# Editing a minibinder against a Roseateles DUF3617 protein

The surface this binder covers is largely helical, with leucines and other greasy side chains set among arginines, glutamines and glutamates. It belongs to a DUF3617 domain-containing protein from Roseateles, and the sequence used may be just one domain of it. All structures and outcomes here are model predictions, so experiments might tell a different story.

Target sequence: MLQLRSIRPSVLPAALSLTLFAGACSAAPILEVNPGLWTSDSEIWINGQSIKPGVQALRSKLRSRLTDAQKAEMDRQQAAEKQACLSPQQAKIDLAAYLESALSGSGPWKCELSGIKMNTSEATGKYICRTGGGGLTQGSFAATYGPSSYRIELKGRGNAVDGRNGNAVGAEEVDQRMLSTGRWLGSSC

Starting binder, 63 residues: MSKEKFQMYLKLNKILSKFQLDGETKKELFEKIDKLKKEEEKKQGPDAFKDIESDVKTFRKSI

Predicted starting complex, target first:
């Protein structure tokens, strides 16, 4: 019996938070964004399939049983979970260091970027990620950004691993796509 | 609905958000949902999760 959906490839973190430190020693340009309150969203596709529609369907069913006041509170909580407050220091972003750290996260993946081409409004490049247990994933990224918004897309191919220990869980490679977007909401948090 | 039942819904909603964002496995997701079910049944009684159990089952099949 196939448990097709019980094993999910863990090739990228779902959230690209802007709360990471800026400890890299790079000559790469620093991206400056507006400090203050930001909201973000992300989605991951594995072989063209996302879990987002299923999650949204369950949420809709839960929401349908709520009073109007309870719907508003649930919506407020959900919105707040996607928000982050950037200090002026955090708003000065070494994009390469940020992406490398975010892709590696606290999970089993160790990631490197290469071939980075970057200007004031866009960046492209390559990435490669490995685990000690046979995980390999690689691809490209494309980002567009300005003081009040960003859009980061990653596309790649790799094999699935156990998200806790990094051991490969099969030989088949999967296509992956991640889209992360952000939008500035204002100067006050 | 009651305040306790609504708090259970909010906790489930948060579990779904982390699954969507953190790249957790399906197994890890449903372990968390089962833990929530047991906690709420202990706190509110054996029927605490009854009204959403079929929706969670449908969700499990959809992913």
């Amino acid at each position: 019996m196939l448990q097709l959906r019980s094993i999910r490839p863990s090739v990228l973190p779902a959230a690209l938070s802007l709360t990471l430190f800026a400890g890299a020693c790079s000559a790469a340009p620093i991206l400056e964004v507006n400090p203050g309150l930001w909201t973000s969203d992300s989605e991951i596709w594995i072989n063209g399939q996302s879990i987002k529609p299923g999650v949204q369907a369950l949420r809709s069913k839960l929401r349908s049983r709520l009073t109007d006041a309870q719907k508003a509170e649930m919506d407020r909580q959900q919105a707040a979970e996607k928000q982050a407050c950037l200090s002026p220091q955090q708003a000065k972003i070494d994009l390469a260091a940020y992406l490398e750290s975010a892709l590696s996260g606290s999970g089993p993946w160790k990631c490197e970027l290469s071939g980075i081409k970057m200007n004031t409004s866009e960046a492209t490049g390559k990435y490669i990620c490995r685990t000690g247990g046979g995980g390999l994933t690689q691809g490209s990224f494309a980002a567009t950004y300005g003081p009040s918004s960003y859009r980061i897309e990653l596309k790649g191919r790799g094999n699935a691993v156990d998200g806790r220990n990094g051991n490969a869980v099969g030989a088949e490679e999967v296509d992956q796509r991640m889209l992360s977007t952000g939008r500035w909401l204002g100067s006050s948090c | 609905m009651s305040k306790e039942k609504f708090q259970m819904y909010l906790k489930l909603n948060k579990i779904l958000s982390k699954f969507q964002l953190d790249g957790e496995t399906k197994k890890e997701l449903f372990e968390k949902i089962d833990k929530l079910k047991k906690e709420e049944e202990k706190k509110q009684g054996p029927d605490a999760f009854k009204d959403i159990e079929s929706d969670v089952k449908t969700f499990r099949k959809s992913i």

At the start, the binder's first helix laid Phe6, Tyr9, Leu10, Leu12, Leu16 and Phe19 along a strip of the target running from Ile51 to Gln77. Its third helix added Phe59 and a salt bridge from Asp55 to target Arg65. Each round tested an edit against the incumbent, the best design so far.

## Round 1: Lys27→Glu

Lys27, in the binder's second helix, had no lasting contact with the target. Swapping it for glutamate yielded a binder predicted to grip more firmly than the starting design, and this became the incumbent.

Glu27 only grazed the target's Met1, Val161, Asp162, Gly163 and Val169. Elsewhere, binder Lys14 gained a salt bridge to target Glu81, and binder Leu21 a backbone hydrogen bond to target Ser6. Less favorably, binder Lys18 approached the like-charged target Arg8, and binder Gln20 lost its hydrogen bond to target Arg59. The benefit probably came from this wider rearrangement, since Glu27's own contacts explain little.

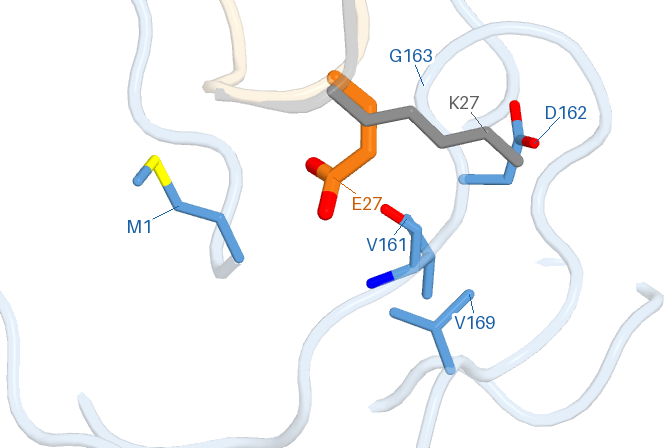
Lys27→Glu near target Met1, Asp162 and Gly163, with the old binder laid onto the new pose, the old side chain gray, the new one orange and target residues blue. Throughout, dashed lines are the polar contacts of just the one model drawn; the discussion ignores those that don't recur across predictions.

## Round 2: Ile52→Leu

The binder's loop residue Ile52 rested against target Leu62. Versus the incumbent, the leucine variant was probably an equally good binder, so isoleucine stayed.

Leu52 merely brushed target Leu62 and Arg65. Binder Tyr9 and Gln20 gained hydrogen bonds while Leu21 lost its bond to target Ser6, changes that may have cancelled out.

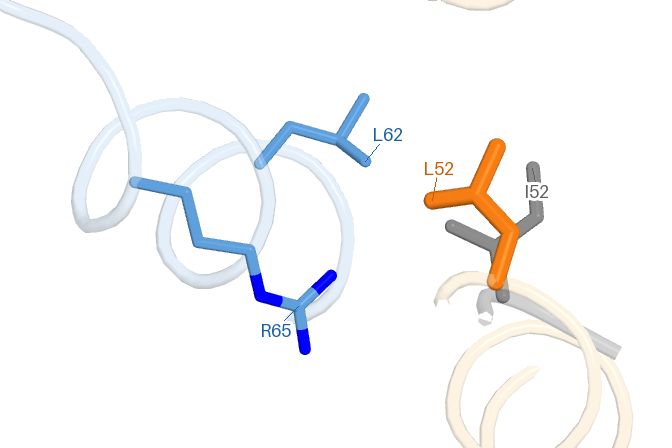
Ile52→Leu beside target Leu62 and Arg65.

## Round 3: Lys18→Arg

Lys18, in the first helix, formed a salt bridge with target Glu81 and lay near target Arg8. One would expect the arginine variant to bind just as tightly as the incumbent, which remained in place.

Arg18 kept the bridge and added a hydrogen bond to the backbone of Glu81, but binder Leu21 and Asp22 lost contact with Arg8. Either long, positive side chain seemed to serve.

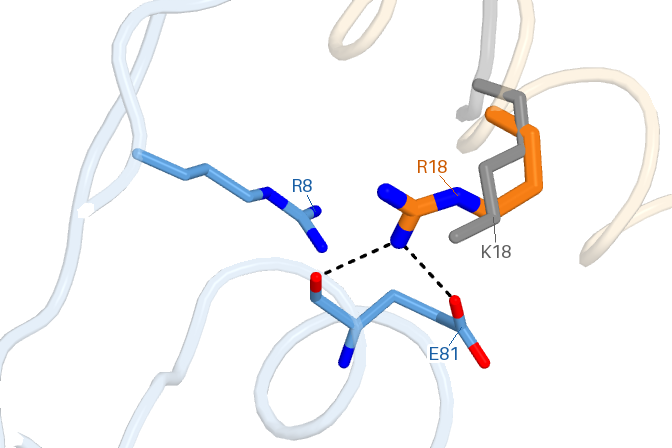
Arg8 and Glu81 of the target around the Lys18→Arg edit.

## Round 4: Thr25→Ser

Thr25, in the loop after the binder's first helix, leaned on target Gln3. Serine yielded a binder modelled to hold the target more firmly than the incumbent, and it took over, carrying Glu27 with it.

Ser25 settled against target Gly163. Binder Glu27 now met target Arg164, though it also neared the negative Asp162. Removing threonine's branching methyl may have let the two loops fit more closely.

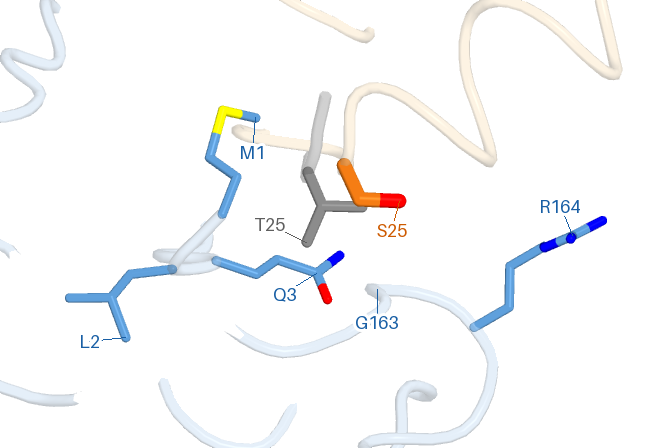
Thr25→Ser with target Gln3, Gly163 and Arg164.

## Round 5: Ser2→Lys

Binder Ser2 made only glancing contact with target Gln70. The lysine variant was predicted to be as good a binder as the incumbent and was not kept.

Lys2 found no consistent partner, which likely left its charge with little to do.

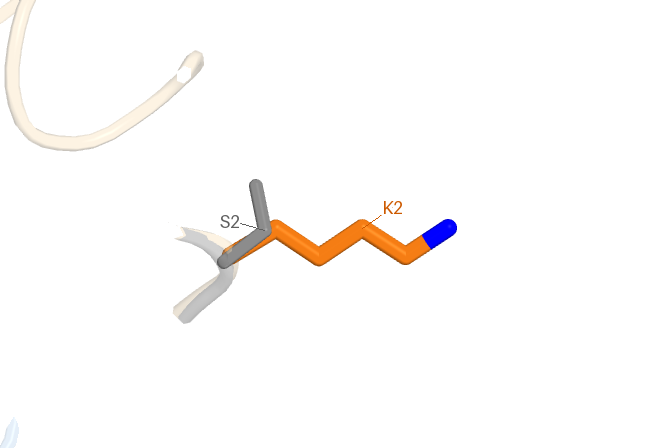
Ser2→Lys, with no target residue close enough to draw.

## Round 6: Glu24→Ser

Glu24, in the binder's loop, just reached target Arg5. One would expect the serine variant to bind more weakly than the incumbent, so glutamate stayed.

Ser24 grazed Arg5 too, leaving the local contacts uninformative. However, the binder's Leu21, Asp22 and Ser25 lost their contacts with target Glu81, Arg8 and Gly163, respectively. Glutamate may have helped position this segment near the target's arginines.

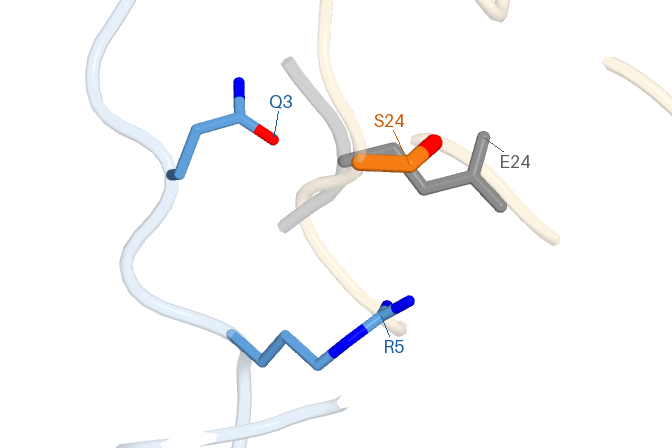
Glu24→Ser near target Gln3 and Arg5.

## Round 7: Met1→Leu

The binder's Met1 lay against target Arg65 and Leu66, with a backbone hydrogen bond to Gln70. Leucine gave a binder computed to grip just as firmly as the incumbent, and methionine was retained.

Leu1 let go of Arg65, and binder Gln20 left target Val55. Keeping the Leu66 contact and the backbone bond was apparently enough.

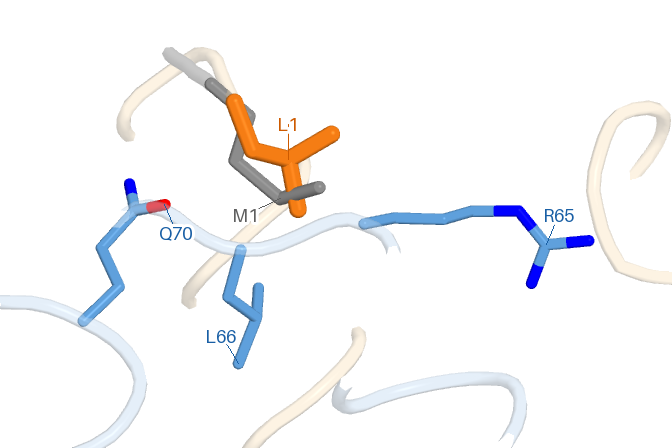
Met1→Leu against target Arg65, Leu66 and Gln70.

## Round 8: Val56→Leu

Val56, in the binder's third helix, skimmed target Leu58. The leucine variant was probably the incumbent's equal in predicted binding and was set aside.

The longer side chain made fuller contact with Leu58. That may have added little because binder Leu16 and Phe59 already covered it.

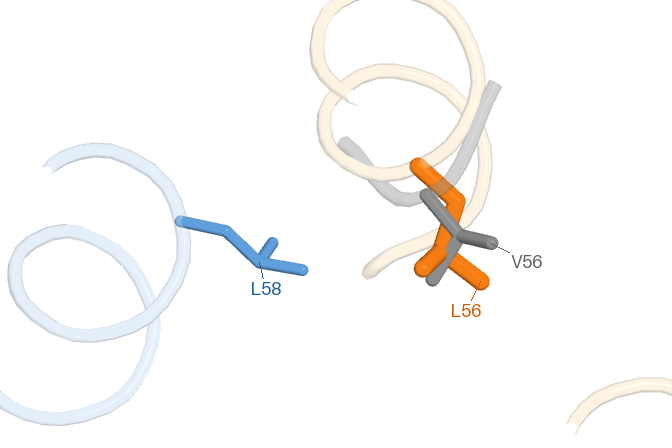
Val56→Leu next to target Leu58.

## Round 9: Ser25→Val

Binder Ser25 sat against target Gly163. One would expect the valine variant to bind less tightly than the incumbent, and serine remained.

Val25 scarcely reached Gly163. Binder Leu21 and Asp22 lost their backbone hydrogen bonds to target Ser6, and Leu21 left target Glu81. Valine and threonine both branch close to the backbone and both trailed serine, suggesting that this loop had little room for that shape.

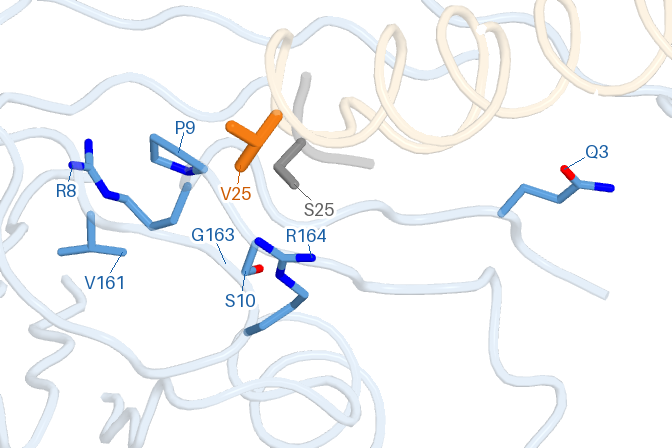
Ser25→Val among target residues including Gln3, Arg8, Gly163 and Arg164.

## Round 10: Leu21→Gln

Leu21, near the end of the binder's first helix, nestled among target Arg8, Asp41, Glu81 and Lys82, with backbone hydrogen bonds to Ser6 and Ser42. Glutamine yielded a binder predicted to grip less firmly than the incumbent and was dropped.

Gln21 had only faint contact with target Ser40, Ser42 and Lys82. Binder Leu16 gained contact with target Arg59, but Asp22, Ser25 and Glu27 each lost an interaction. Even charged side chains have greasy carbon stems, and leucine probably used them to anchor this segment.

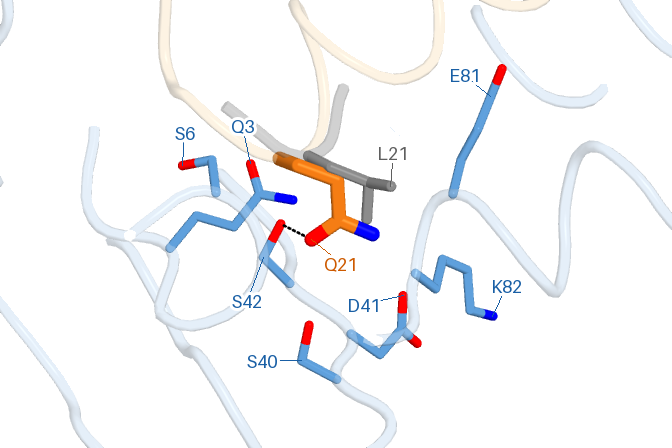
Leu21→Gln near target Ser40, Ser42, Glu81 and Lys82.

## Round 11: Phe6→Leu

Binder Phe6 spanned target Leu66, Gln70 and Glu73. Versus the incumbent, the leucine variant was modelled as an equally good binder, and phenylalanine stayed.

Leu6 kept only Gln70, and binder Met1 lost its hydrogen bond to that residue. Binder Leu10 picked up target Glu73, perhaps compensating for the missing ring.

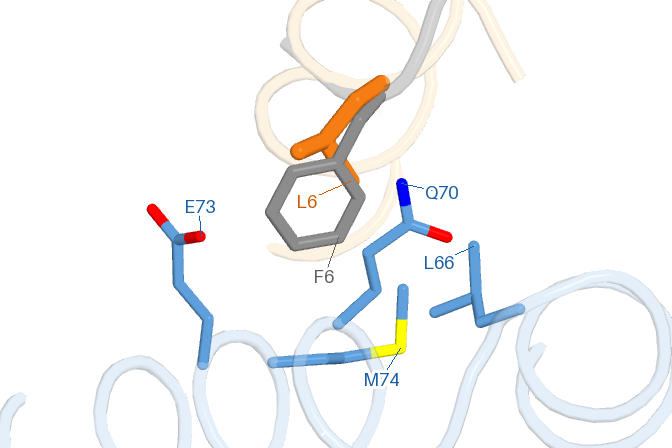
Phe6→Leu facing target Leu66, Gln70, Glu73 and Met74.

## Round 12: Ser2→Glu

Binder Ser2 was still at the fringe of target Gln70. One would expect the glutamate variant to bind about as tightly as the incumbent, which was kept.

Like lysine, glutamate made no stable contact. Indifference to either charge suggests a side chain facing solvent.

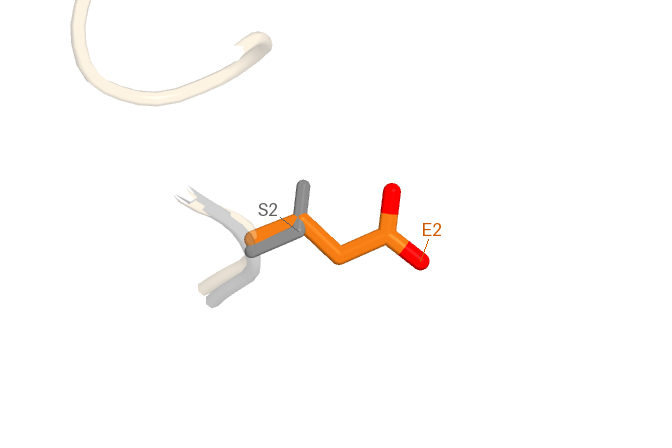
Ser2→Glu, with no target residue near enough to show.

## Round 13: Lys18→Asn

In this incumbent, binder Lys18 only lightly touched target Glu81. Asparagine produced a binder with a weaker predicted grip and was not adopted.

Asn18 brushed target Arg5. Binder Ser17 and Leu21 lost contact with Glu81, and Ser25 with target Gly163. Since arginine had been tolerated, length or positive charge may have mattered, although asparagine's poorer fit in helices could also explain it.

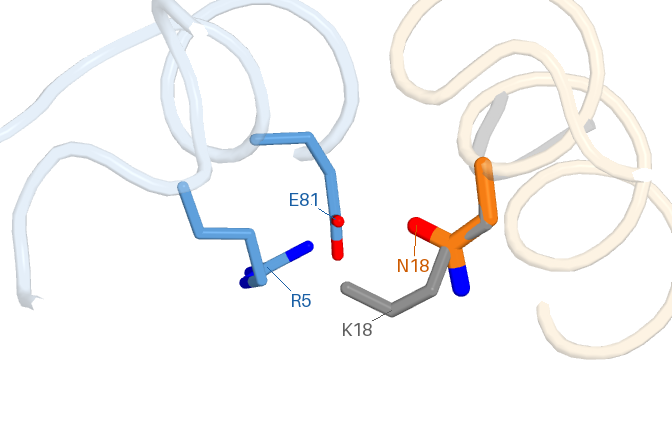
Lys18→Asn with target Arg5 and Glu81.

## Round 14: Ser62→Asn

Ser62, in the binder's third helix, grazed target Gln49 and Gly54. The asparagine variant probably matched the incumbent in computed binding, so serine stayed.

Asn62 kept only a slight touch on Gln49, as might be expected at the rim of an interface.

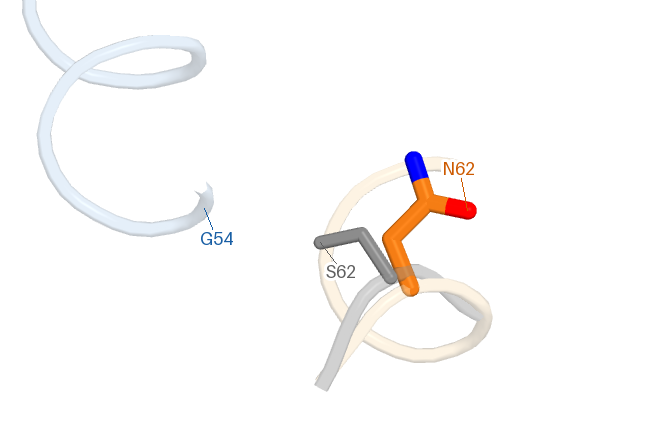
Ser62→Asn near target Gly54.

## Round 15: Leu10→Met

Binder Leu10 pressed against target Met74 and Gln77, with a backbone hydrogen bond to the latter. One would expect the methionine variant to bind just as tightly as the incumbent, which held its place.

Met10 preserved these contacts and reached target Glu73. A similarly sized hydrophobic side chain likely did the same job.

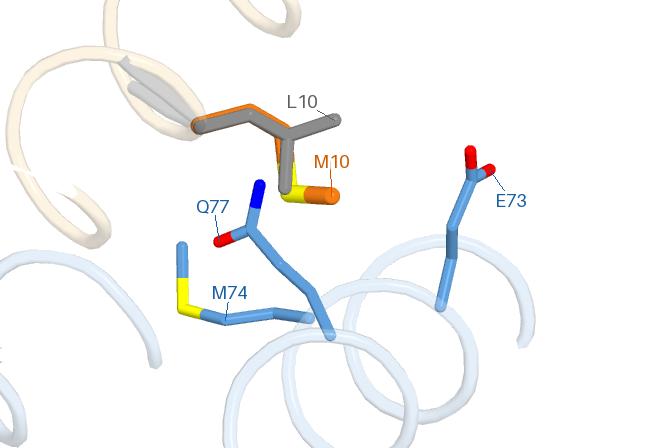
Leu10→Met against target Glu73, Met74 and Gln77.

## Round 16: Leu10→Ile

Binder Leu10, on target Met74 and Gln77, was next changed to isoleucine. This yielded a binder predicted to grip as firmly as the incumbent, and leucine stayed.

Ile10 touched both residues but lacked the backbone bond. Binder Lys14 traded close contact with target Glu81 for Gln77, and Glu27 no longer rested on target Asp162. Hydrophobic bulk seemed to matter more than exact shape.

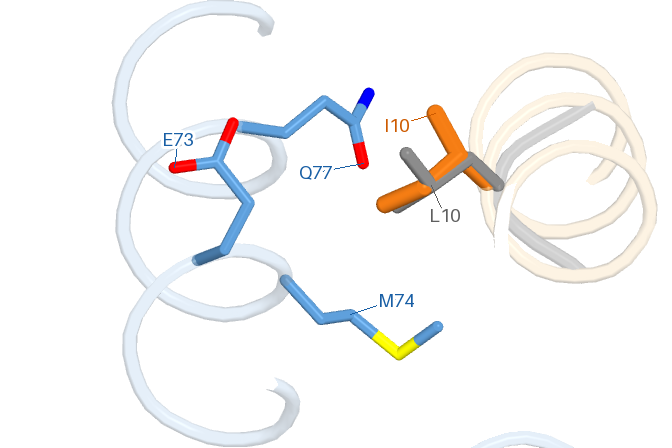
Leu10→Ile beside target Glu73, Met74 and Gln77.

## The resulting design

The overall best design carried Lys27→Glu and Thr25→Ser. It was predicted to bind far better than the start, with a confidently modelled interface.

Final sequence: MSKEKFQMYLKLNKILSKFQLDGESKEELFEKIDKLKKEEEKKQGPDAFKDIESDVKTFRKSI

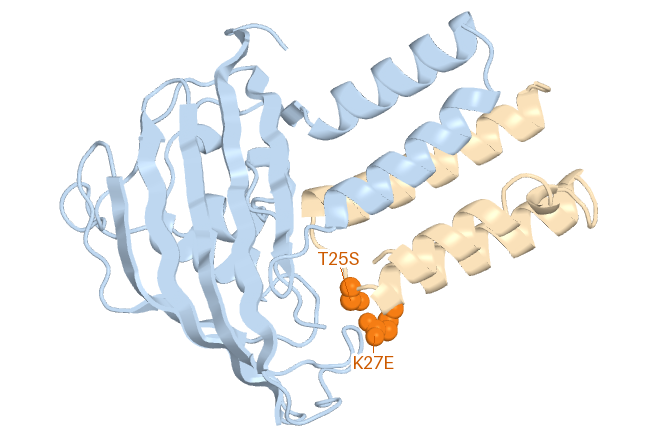
The whole final complex, with the target pale blue, the binder pale orange and the side chains that differ from the start as orange spheres.

## What this target wants

The predictions favor a hydrophobic binder face along the target's helical surface. Medium or large nonpolar side chains served at binder positions 1, 6, 10 and 52, with none of the swaps an improvement. Tyr9, Leu12, Leu16, Phe19 and Phe59 completed that face, while Asn13, Ser17 and Gln20 hydrogen-bonded to target Arg59, and Lys14 and Asp55 paired with target Glu81 and Arg65. These positions were never edited, so their importance is inferred from contacts.

The sensitive region was the binder's stretch from 18 to 27, near the target's N-terminal loop, Glu81 and Gly163. There the predictions favor lysine or arginine at 18, leucine at 21, glutamate at 24 and 27, and a small serine at 25, with Asp22 and Glu28 bridging to target Arg8 and Arg5. They argue against asparagine at 18, glutamine at 21, serine at 24, branched side chains at 25 and lysine at 27. The edits tried at binder positions 2, 56 and 62 made little predicted difference.